# Reshaping a minibinder against a GIY-YIG nuclease

A phenylalanine on a loop marks one side of this site, which runs across a tyrosine-bearing strand to a helical stretch rich in lysine and arginine. The target is a GIY-YIG nuclease from Alphaproteobacteria.

Target sequence: MSGGTYFVYMLATRRDGPIYVGVTNNLVRRVQEHKSHAVRSFTQHYNVDRLVYWEVFDEPALAIDREKQLKKWRRAWKIALIQKDNPDWLDRFGELCGDRQNGNE

Starting helical minibinder: MDEEARRLIRSSRDVKEDIKDLFEDEEASPKERVGLLLTKLAGRLEDGFSPEEVMRDYGEAIARLGEEYFDDPEEFKEEVEEYIREVAEEQ

Backbone model:
């Protein structure tokens, strides 16, 4: 039915900082947009643009259901999910562009 | 081709849940809370909501943050409106 790819993702400012949960069909572009907005106007000091976590789905309904679930989760549960594979809250955006990073410079 | 997915994403937005999330971390600083607000507003605009819809839906949260954390709440509101306009013009 749908052949697209969908992503549920989390952004943060820093270790243990505020967490934004989103859903998109183009994770690289969406995170780039978040990063560009973070450096404009009075937002330069509030960078909620570090990609700390994501999940991949084959269907939009599944991704949307997961996003809703994560948004209802307690903060501590989202933190635990992030820290399982990313205990240092590193910006993992480079992993998305890892093999293709050289072409995007 | 992405229009159905975009419509589903838009229909899934929950303003009450977003506002509740802004205050869930009791240790967040005012600046961090504003940053999360602006990120949520940008996300709504990128999902295709109009500046008018976003201001309407989040107006009380914007006013509450302005009153709670800023000496000039109206100036804060105007800065948020300008940010929304800037993001929307880039869509």
């Amino acid at each position: 039915m749908s052949g697209g790819t969908y992503f549920v993702y989390m952004l943060a400012t820093r270790r243990d900082g505020p967490i934004y949960v989103g859903v998109t069909n183009n994770l690289v572009r969406r995170v780039q947009e978040h990063k560009s907005h973070a450096v404009r106007s009075f937002t330069q000091h509030y960078n909620v643009d570090r990609l700390v976590y994501w999940e991949v789905f084959d269907e939009p309904a599944l991704a949307i259901d997961r996003e809703k679930q994560l948004k209802k989760w307690r903060r501590a549960w989202k933190i635990a999910l992030i820290q399982k594979d990313n205990p240092d809250w590193l910006d993992r955006f480079g992993e998305l562009c890892g093999d293709r990073q050289n072409g995007n410079e | 081709m992405d229009e159905e997915a975009r419509r589903l994403i838009r229909s899934s937005r929950d303003v009450k849940e977003d506002i509740k999330d802004l205050f869930e971390d009791e240790e967040a600083s005012p600046k961090e809370r504003v940053g999360l607000l602006l990120t949520k507003l940008a996300g709504r605009l990128e999902d295709g909501f109009s500046p008018e819809e976003v201001m309407r839906d989040y107006g009380e949260a914007i006013a509450r943050l302005g009153e709670e954390y800023f000496d000039d709440p109206e100036e804060f509101k105007e800065e948020v409106e300008e940010y929304i306009r800037e993001v929307a013009e880039e869509q």

All structures and binding outcomes here are computed, and none comes from an assay. Each variant is built on the running best, and its replacements carry forward only if predicted binding improves.

## 1. I9→T + V34→I

Binder I9, in helix 1, rests against target V23 and I64, while binder V34, in helix 3, grazes target F42. Together the replacements lower predicted affinity.

Neither new residue holds a contact, and binder A5 leaves target Y6. Threonine may be too small and polar for this patch, though its effect is not isolated.

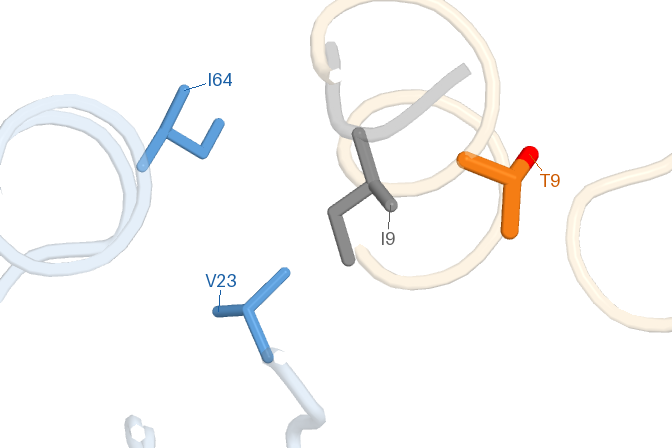
I9→T beside target V23 and I64, with the old side chain gray, the new one orange and target residues blue. Each close-up shows one of several predicted models, with close polar atoms joined by dashes; the description keeps to bonds found in a majority of the models.

## 2. E24→L

Binder E24, in helix 2, brushes target R74 and R75. With leucine here, the computed outcome is essentially no change.

L24 lies against target R75, perhaps trading a weak charge attraction for equally modest nonpolar contact.

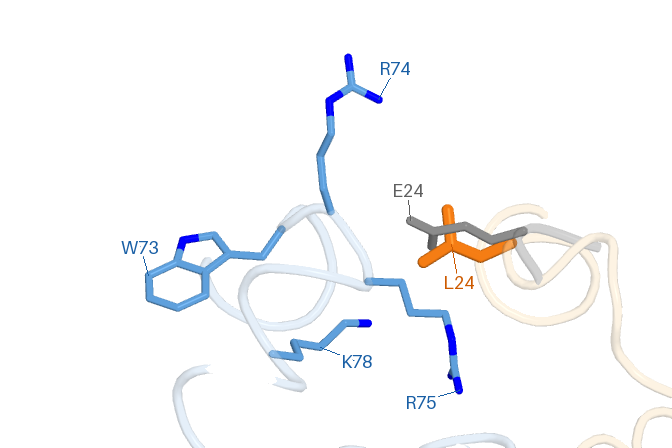
E24→L with target W73, R74, R75 and K78.

## 3. E79→R

Binder E79, in helix 5, leans on target F42, the loop phenylalanine. Given E79→R, the variant is expected to surpass the running best, and it carries forward.

R79 keeps the contact, and binder V80 joins it. An aromatic face generally suits a cation better than a carboxylate, which may explain the gain.

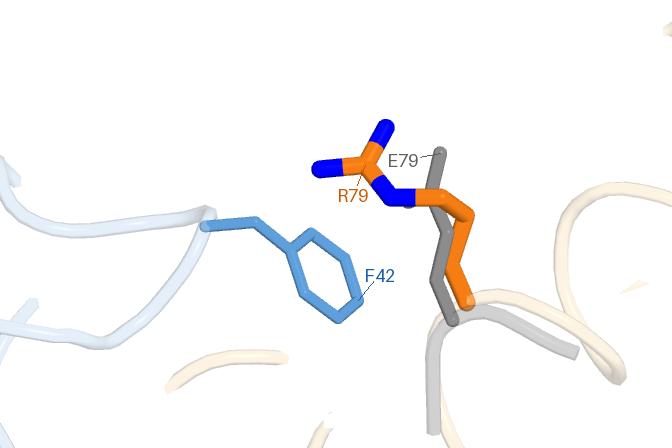
E79→R next to target F42.

## 4. K40→Y

Binder K40, in helix 3, lies along target Y20. Modelled binding by the K40→Y variant trails that of the running best.

Y40 still meets that ring, but binder L36 leaves target P18, and binder D21 loses its salt bridge to target K78. A stiff ring may seat the binder less well than flexible lysine.

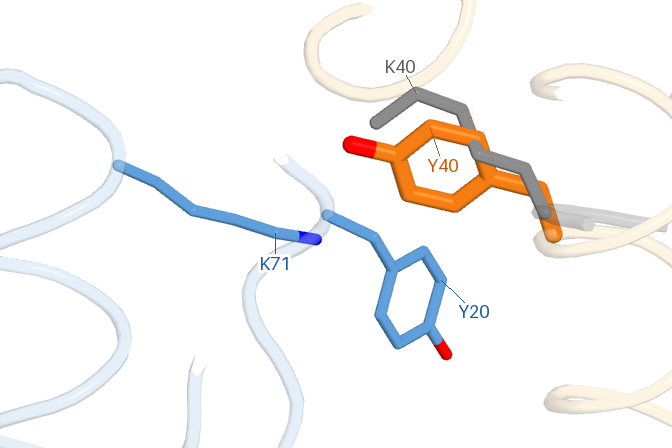
K40→Y with target Y20 and K71.

## 5. S12→P

Binder S12, in helix 1, skims target I64, E67 and K68. Against the running best, S12→P is predicted to leave binding about the same.

P12 holds no contact. Binder R13 moves away from target K71 while binder D14 approaches target E67, so one like-charge repulsion may simply replace another.

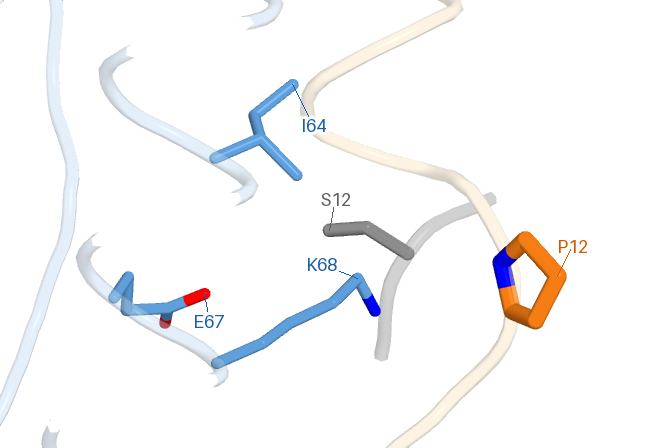
S12→P near target I64, E67 and K68.

## 6. E24→W + T39→M

Binder E24 sits at the edge of target W73, R74 and R75. Binder T39, in helix 3, nestles against target Y20 and V48. In the prediction, this variant underperforms the running best.

W24 stays marginal, while M39 reaches further, to target L11 and H34. Binder D25 and E32 lose packing against target R75 and Y46, respectively. The added bulk may shift the binder, but either replacement could be responsible.

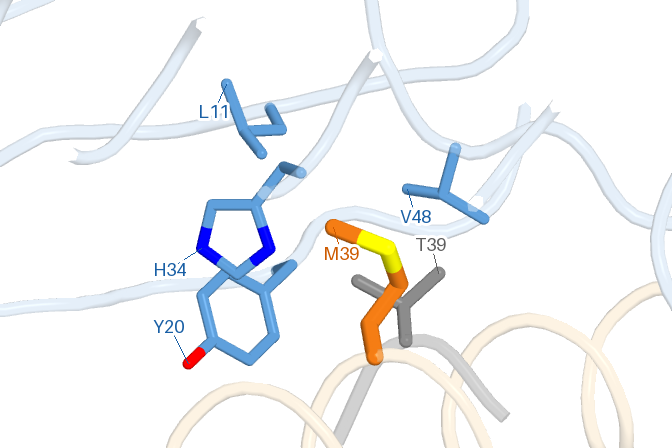
T39→M among target L11, Y20, H34 and V48.

## 7. Y83→A + Q91→I

Binder Y83, in helix 5, contacts target S41, and the binder's terminal Q91 just reaches target H37. These replacements reduce predicted affinity.

Neither new residue engages the target, and binder A42, V80 and E90 lose packing against target H37, F42 and R40, respectively. Removing the tyrosine plausibly loosens this region, although Q91→I may contribute.

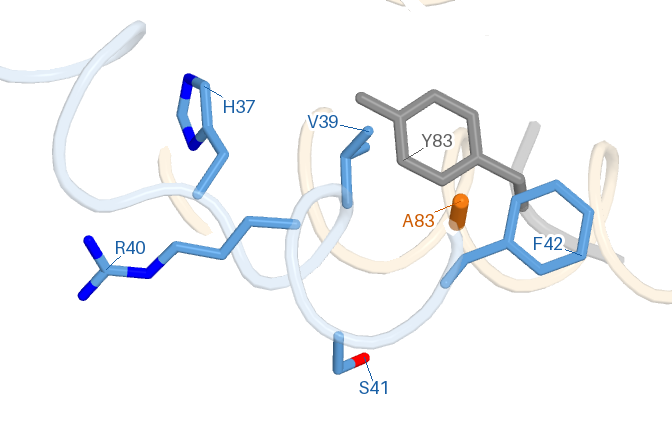
Y83→A with target H37, R40, S41 and F42.

## 8. V87→M

Binder V87, in helix 5, rests on target H37. With methionine in its place, the computed outcome is a decline.

M87 keeps that contact and adds target R40. The contacts do not explain the loss.

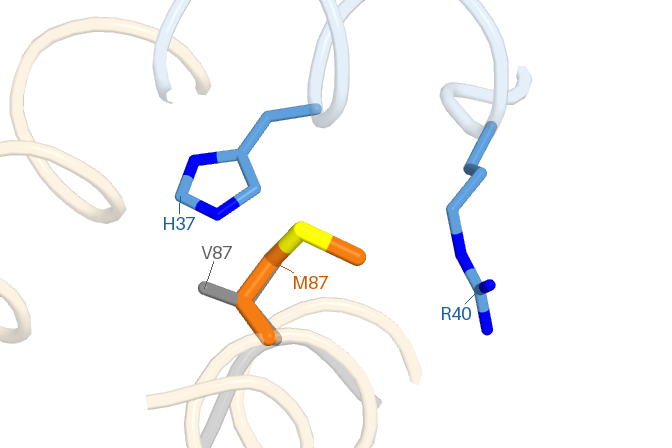
V87→M beside target H37 and R40.

## 9. E24→Q + T39→L

Binder E24 lightly touches target W73, R74 and R75, and binder T39 meets target Y20 and V48. Given both replacements, the variant is expected to fall short of the running best.

Q24 holds no contact. L39 adds target L11 and H34, but binder D25 and E32 lose packing as in variant 6, and D21 loses its salt bridge. The repeated pattern suggests limited room at position 39, though both variants also alter position 24.

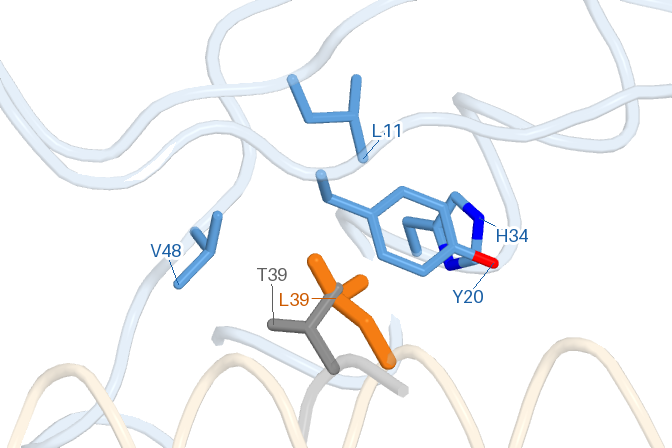
T39→L among target L11, Y20, H34 and V48.

## 10. L36→W + R79→K

Binder L36, in helix 3, covers target P18, Y20 and V48, while binder R79 lies on target F42. Predicted binding by this variant trails that of the running best.

W36 retains only target Y20, and K79 stays on target F42. Polar links to target R30 and K78 are lost. Tryptophan may fit poorly, or lysine may suit the ring less well than arginine; the effects cannot be separated.

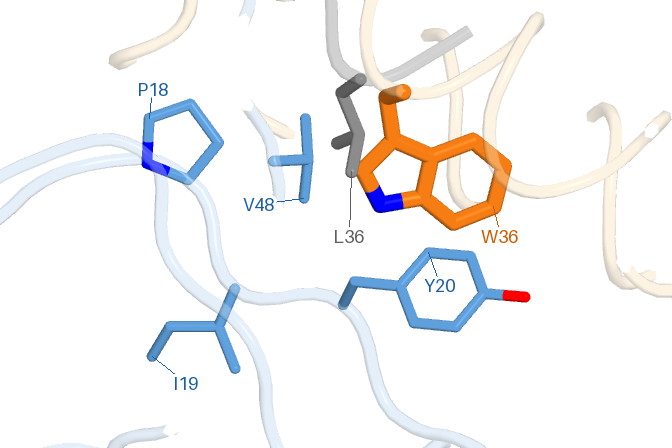
L36→W with target P18, I19, Y20 and V48.

## 11. S12→L

Binder S12 has only glancing contact with target I64, E67 and K68. Against the running best, S12→L is predicted to make a poorer binder.

L12 finds no steady partner, and binder M1, A5 and I9 lose target N25, Y6 and I64, respectively. Leucine, bulkier than serine or proline, may displace helix 1.

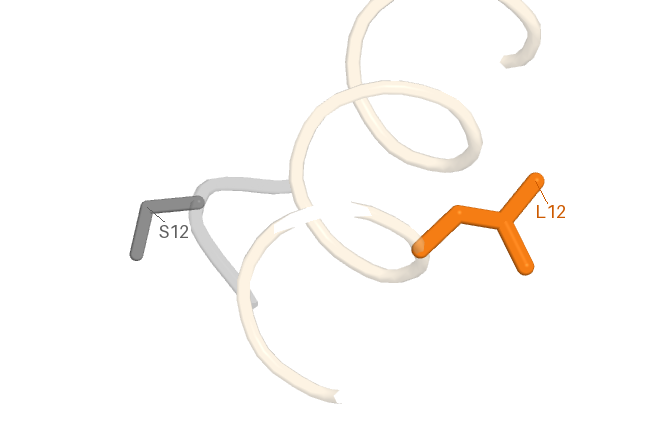
S12→L, with the old binder overlaid on the new pose.

## 12. E46→M + E75→R

Binder E46, in helix 3, presses against target R30 and the similarly acidic E33. Binder E75, in helix 5, has no lasting target contact. The variant is predicted to outbind the running best, and both replacements carry forward.

M46 packs against target R30, E33, H34 and H37, and gains a backbone hydrogen bond to R30 as binder G43 loses one. R75 stays out of contact. Relieved repulsion and broader packing are plausible causes, but neither replacement is tested alone.

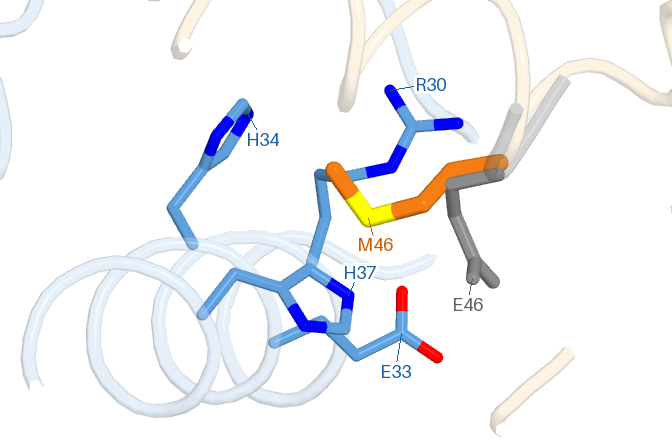
E46→M with target R30, E33, H34 and H37.

## 13. A5→F

Binder A5, in helix 1, touches target Y6 and P60. A5→F raises predicted affinity and joins the running best.

F5 keeps both partners and adds target V23, T24, N25 and I64, while binder L8 also reaches target I64. The ring probably fills space that alanine leaves open, outweighing a lost salt bridge between binder R13 and target E67.

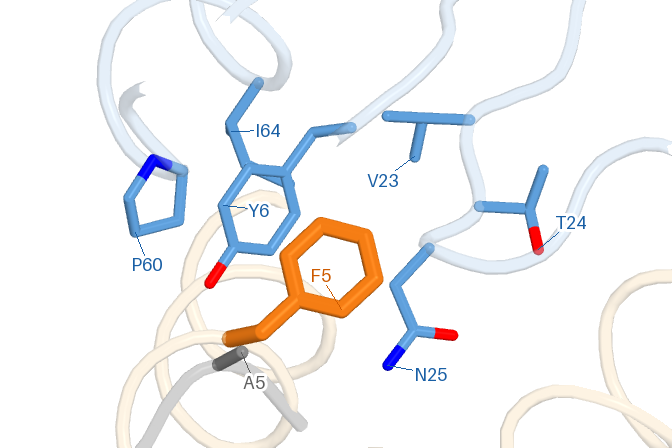
A5→F among target Y6, V23, T24, N25, P60 and I64.

## 14. K31→L

Binder K31, in helix 3, lies against target Y46. With leucine substituted, the computed outcome is no appreciable change.

L31 makes the same contact, suggesting that either side chain offers the ring enough hydrocarbon surface.

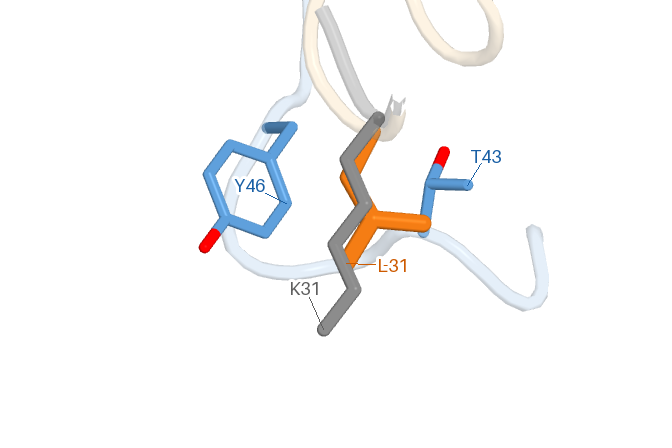
K31→L near target T43 and Y46.

## 15. E17→D

Binder E17, in helix 2, runs alongside target K71 and K72. Given E17→D, the variant is expected to roughly equal the running best.

D17 exchanges that packing for a salt bridge to target K72, while binder M46 loses its backbone hydrogen bond to target R30. Gains and losses may cancel.

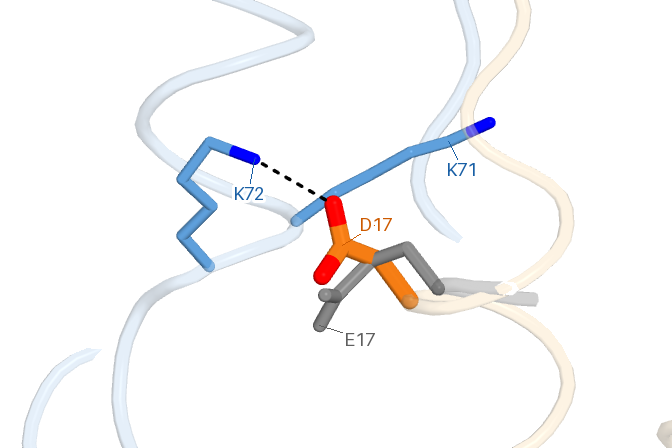
E17→D beside target K71 and K72.

## 16. K20→R

Binder K20, in helix 2, has no stable partner on the target. Modelled binding by the K20→R variant resembles that of the running best.

R20 hydrogen-bonds to the backbone of target K71, while binder E90 loses packing against target R40. The new bond may add little because it competes with water.

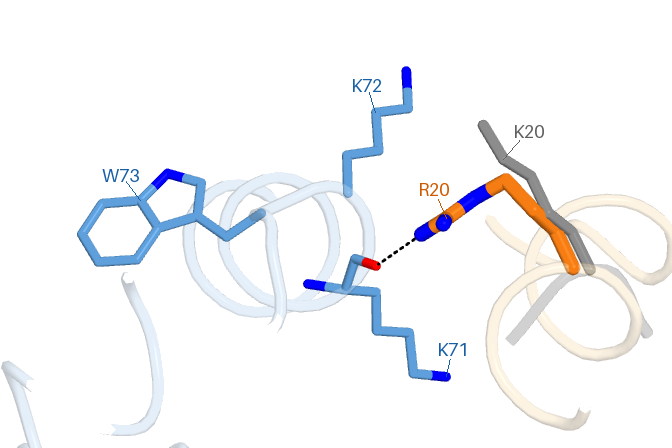
K20→R with target K71, K72 and W73.

## 17. E24→D

Binder E24 only grazes target R74 and R75. Against the running best, E24→D is predicted to leave binding much as it is.

The shorter D24 makes no lasting contact. As with leucine, the result suggests that glutamate contributes little here.

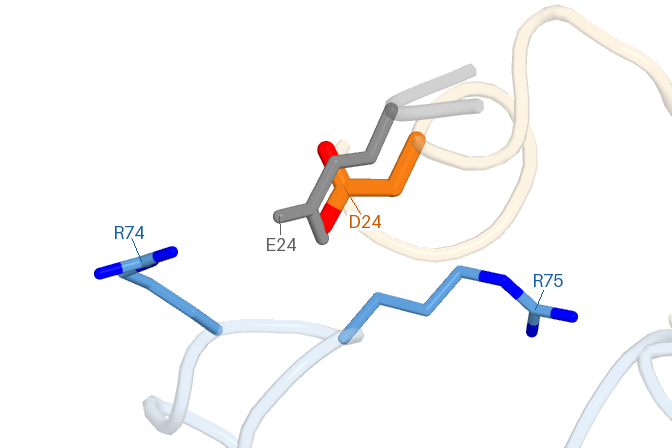
E24→D near target R74 and R75.

## The overall best

Variant 13 is the overall best, carrying A5→F + E46→M + E75→R + E79→R. It is predicted to bind far better than the starting design, with a confidently modelled interface.

Final sequence: MDEEFRRLIRSSRDVKEDIKDLFEDEEASPKERVGLLLTKLAGRLMDGFSPEEVMRDYGEAIARLGEEYFDDPERFKERVEEYIREVAEEQ

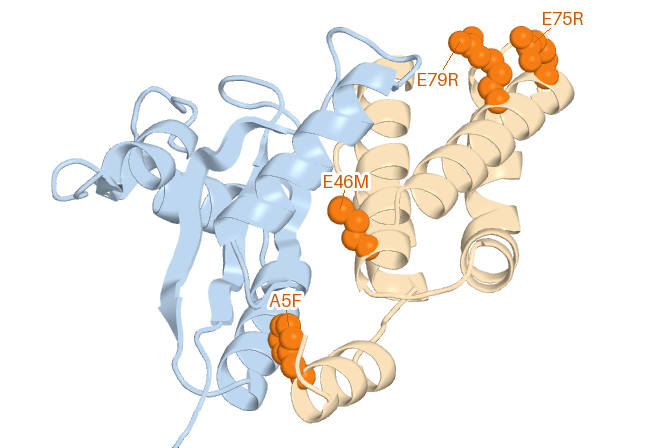
The final complex, with the target pale blue, the binder pale orange and side chains that differ from the start as orange spheres.

## What this target wants from a binder

In binder helix 1, the predictions favor a large aromatic at position 5, against target Y6, V23, P60 and I64, with hydrophobic I9 beside it. In helix 5, they favor arginine over glutamate at position 79, on target F42. Single replacements support both F5 and R79. An uncharged methionine at binder position 46, beside target E33, also appears favored, though it arrives with R75.

The central contacts are best left as they start: binder L36, T39 and K40 around target Y20, and binder Y83 and V87 against target S41 and H37. Binder acids D18, D21, D25, E32, D47 and E90 form salt bridges with the target's lysines and arginines, though none is varied. Binder positions 17, 20, 24 and 31 tolerate the single replacements tried, without predicted gain.

The predictions disfavor leucine at binder position 12, tyrosine at 40 and methionine at 87. Less certainly, because the evidence comes from paired replacements, they disfavor enlarging 36 or 39 and shrinking 9 or 83. Extra contacts alone do not ensure better predicted binding, and added bulk seems useful only where the target has room for it.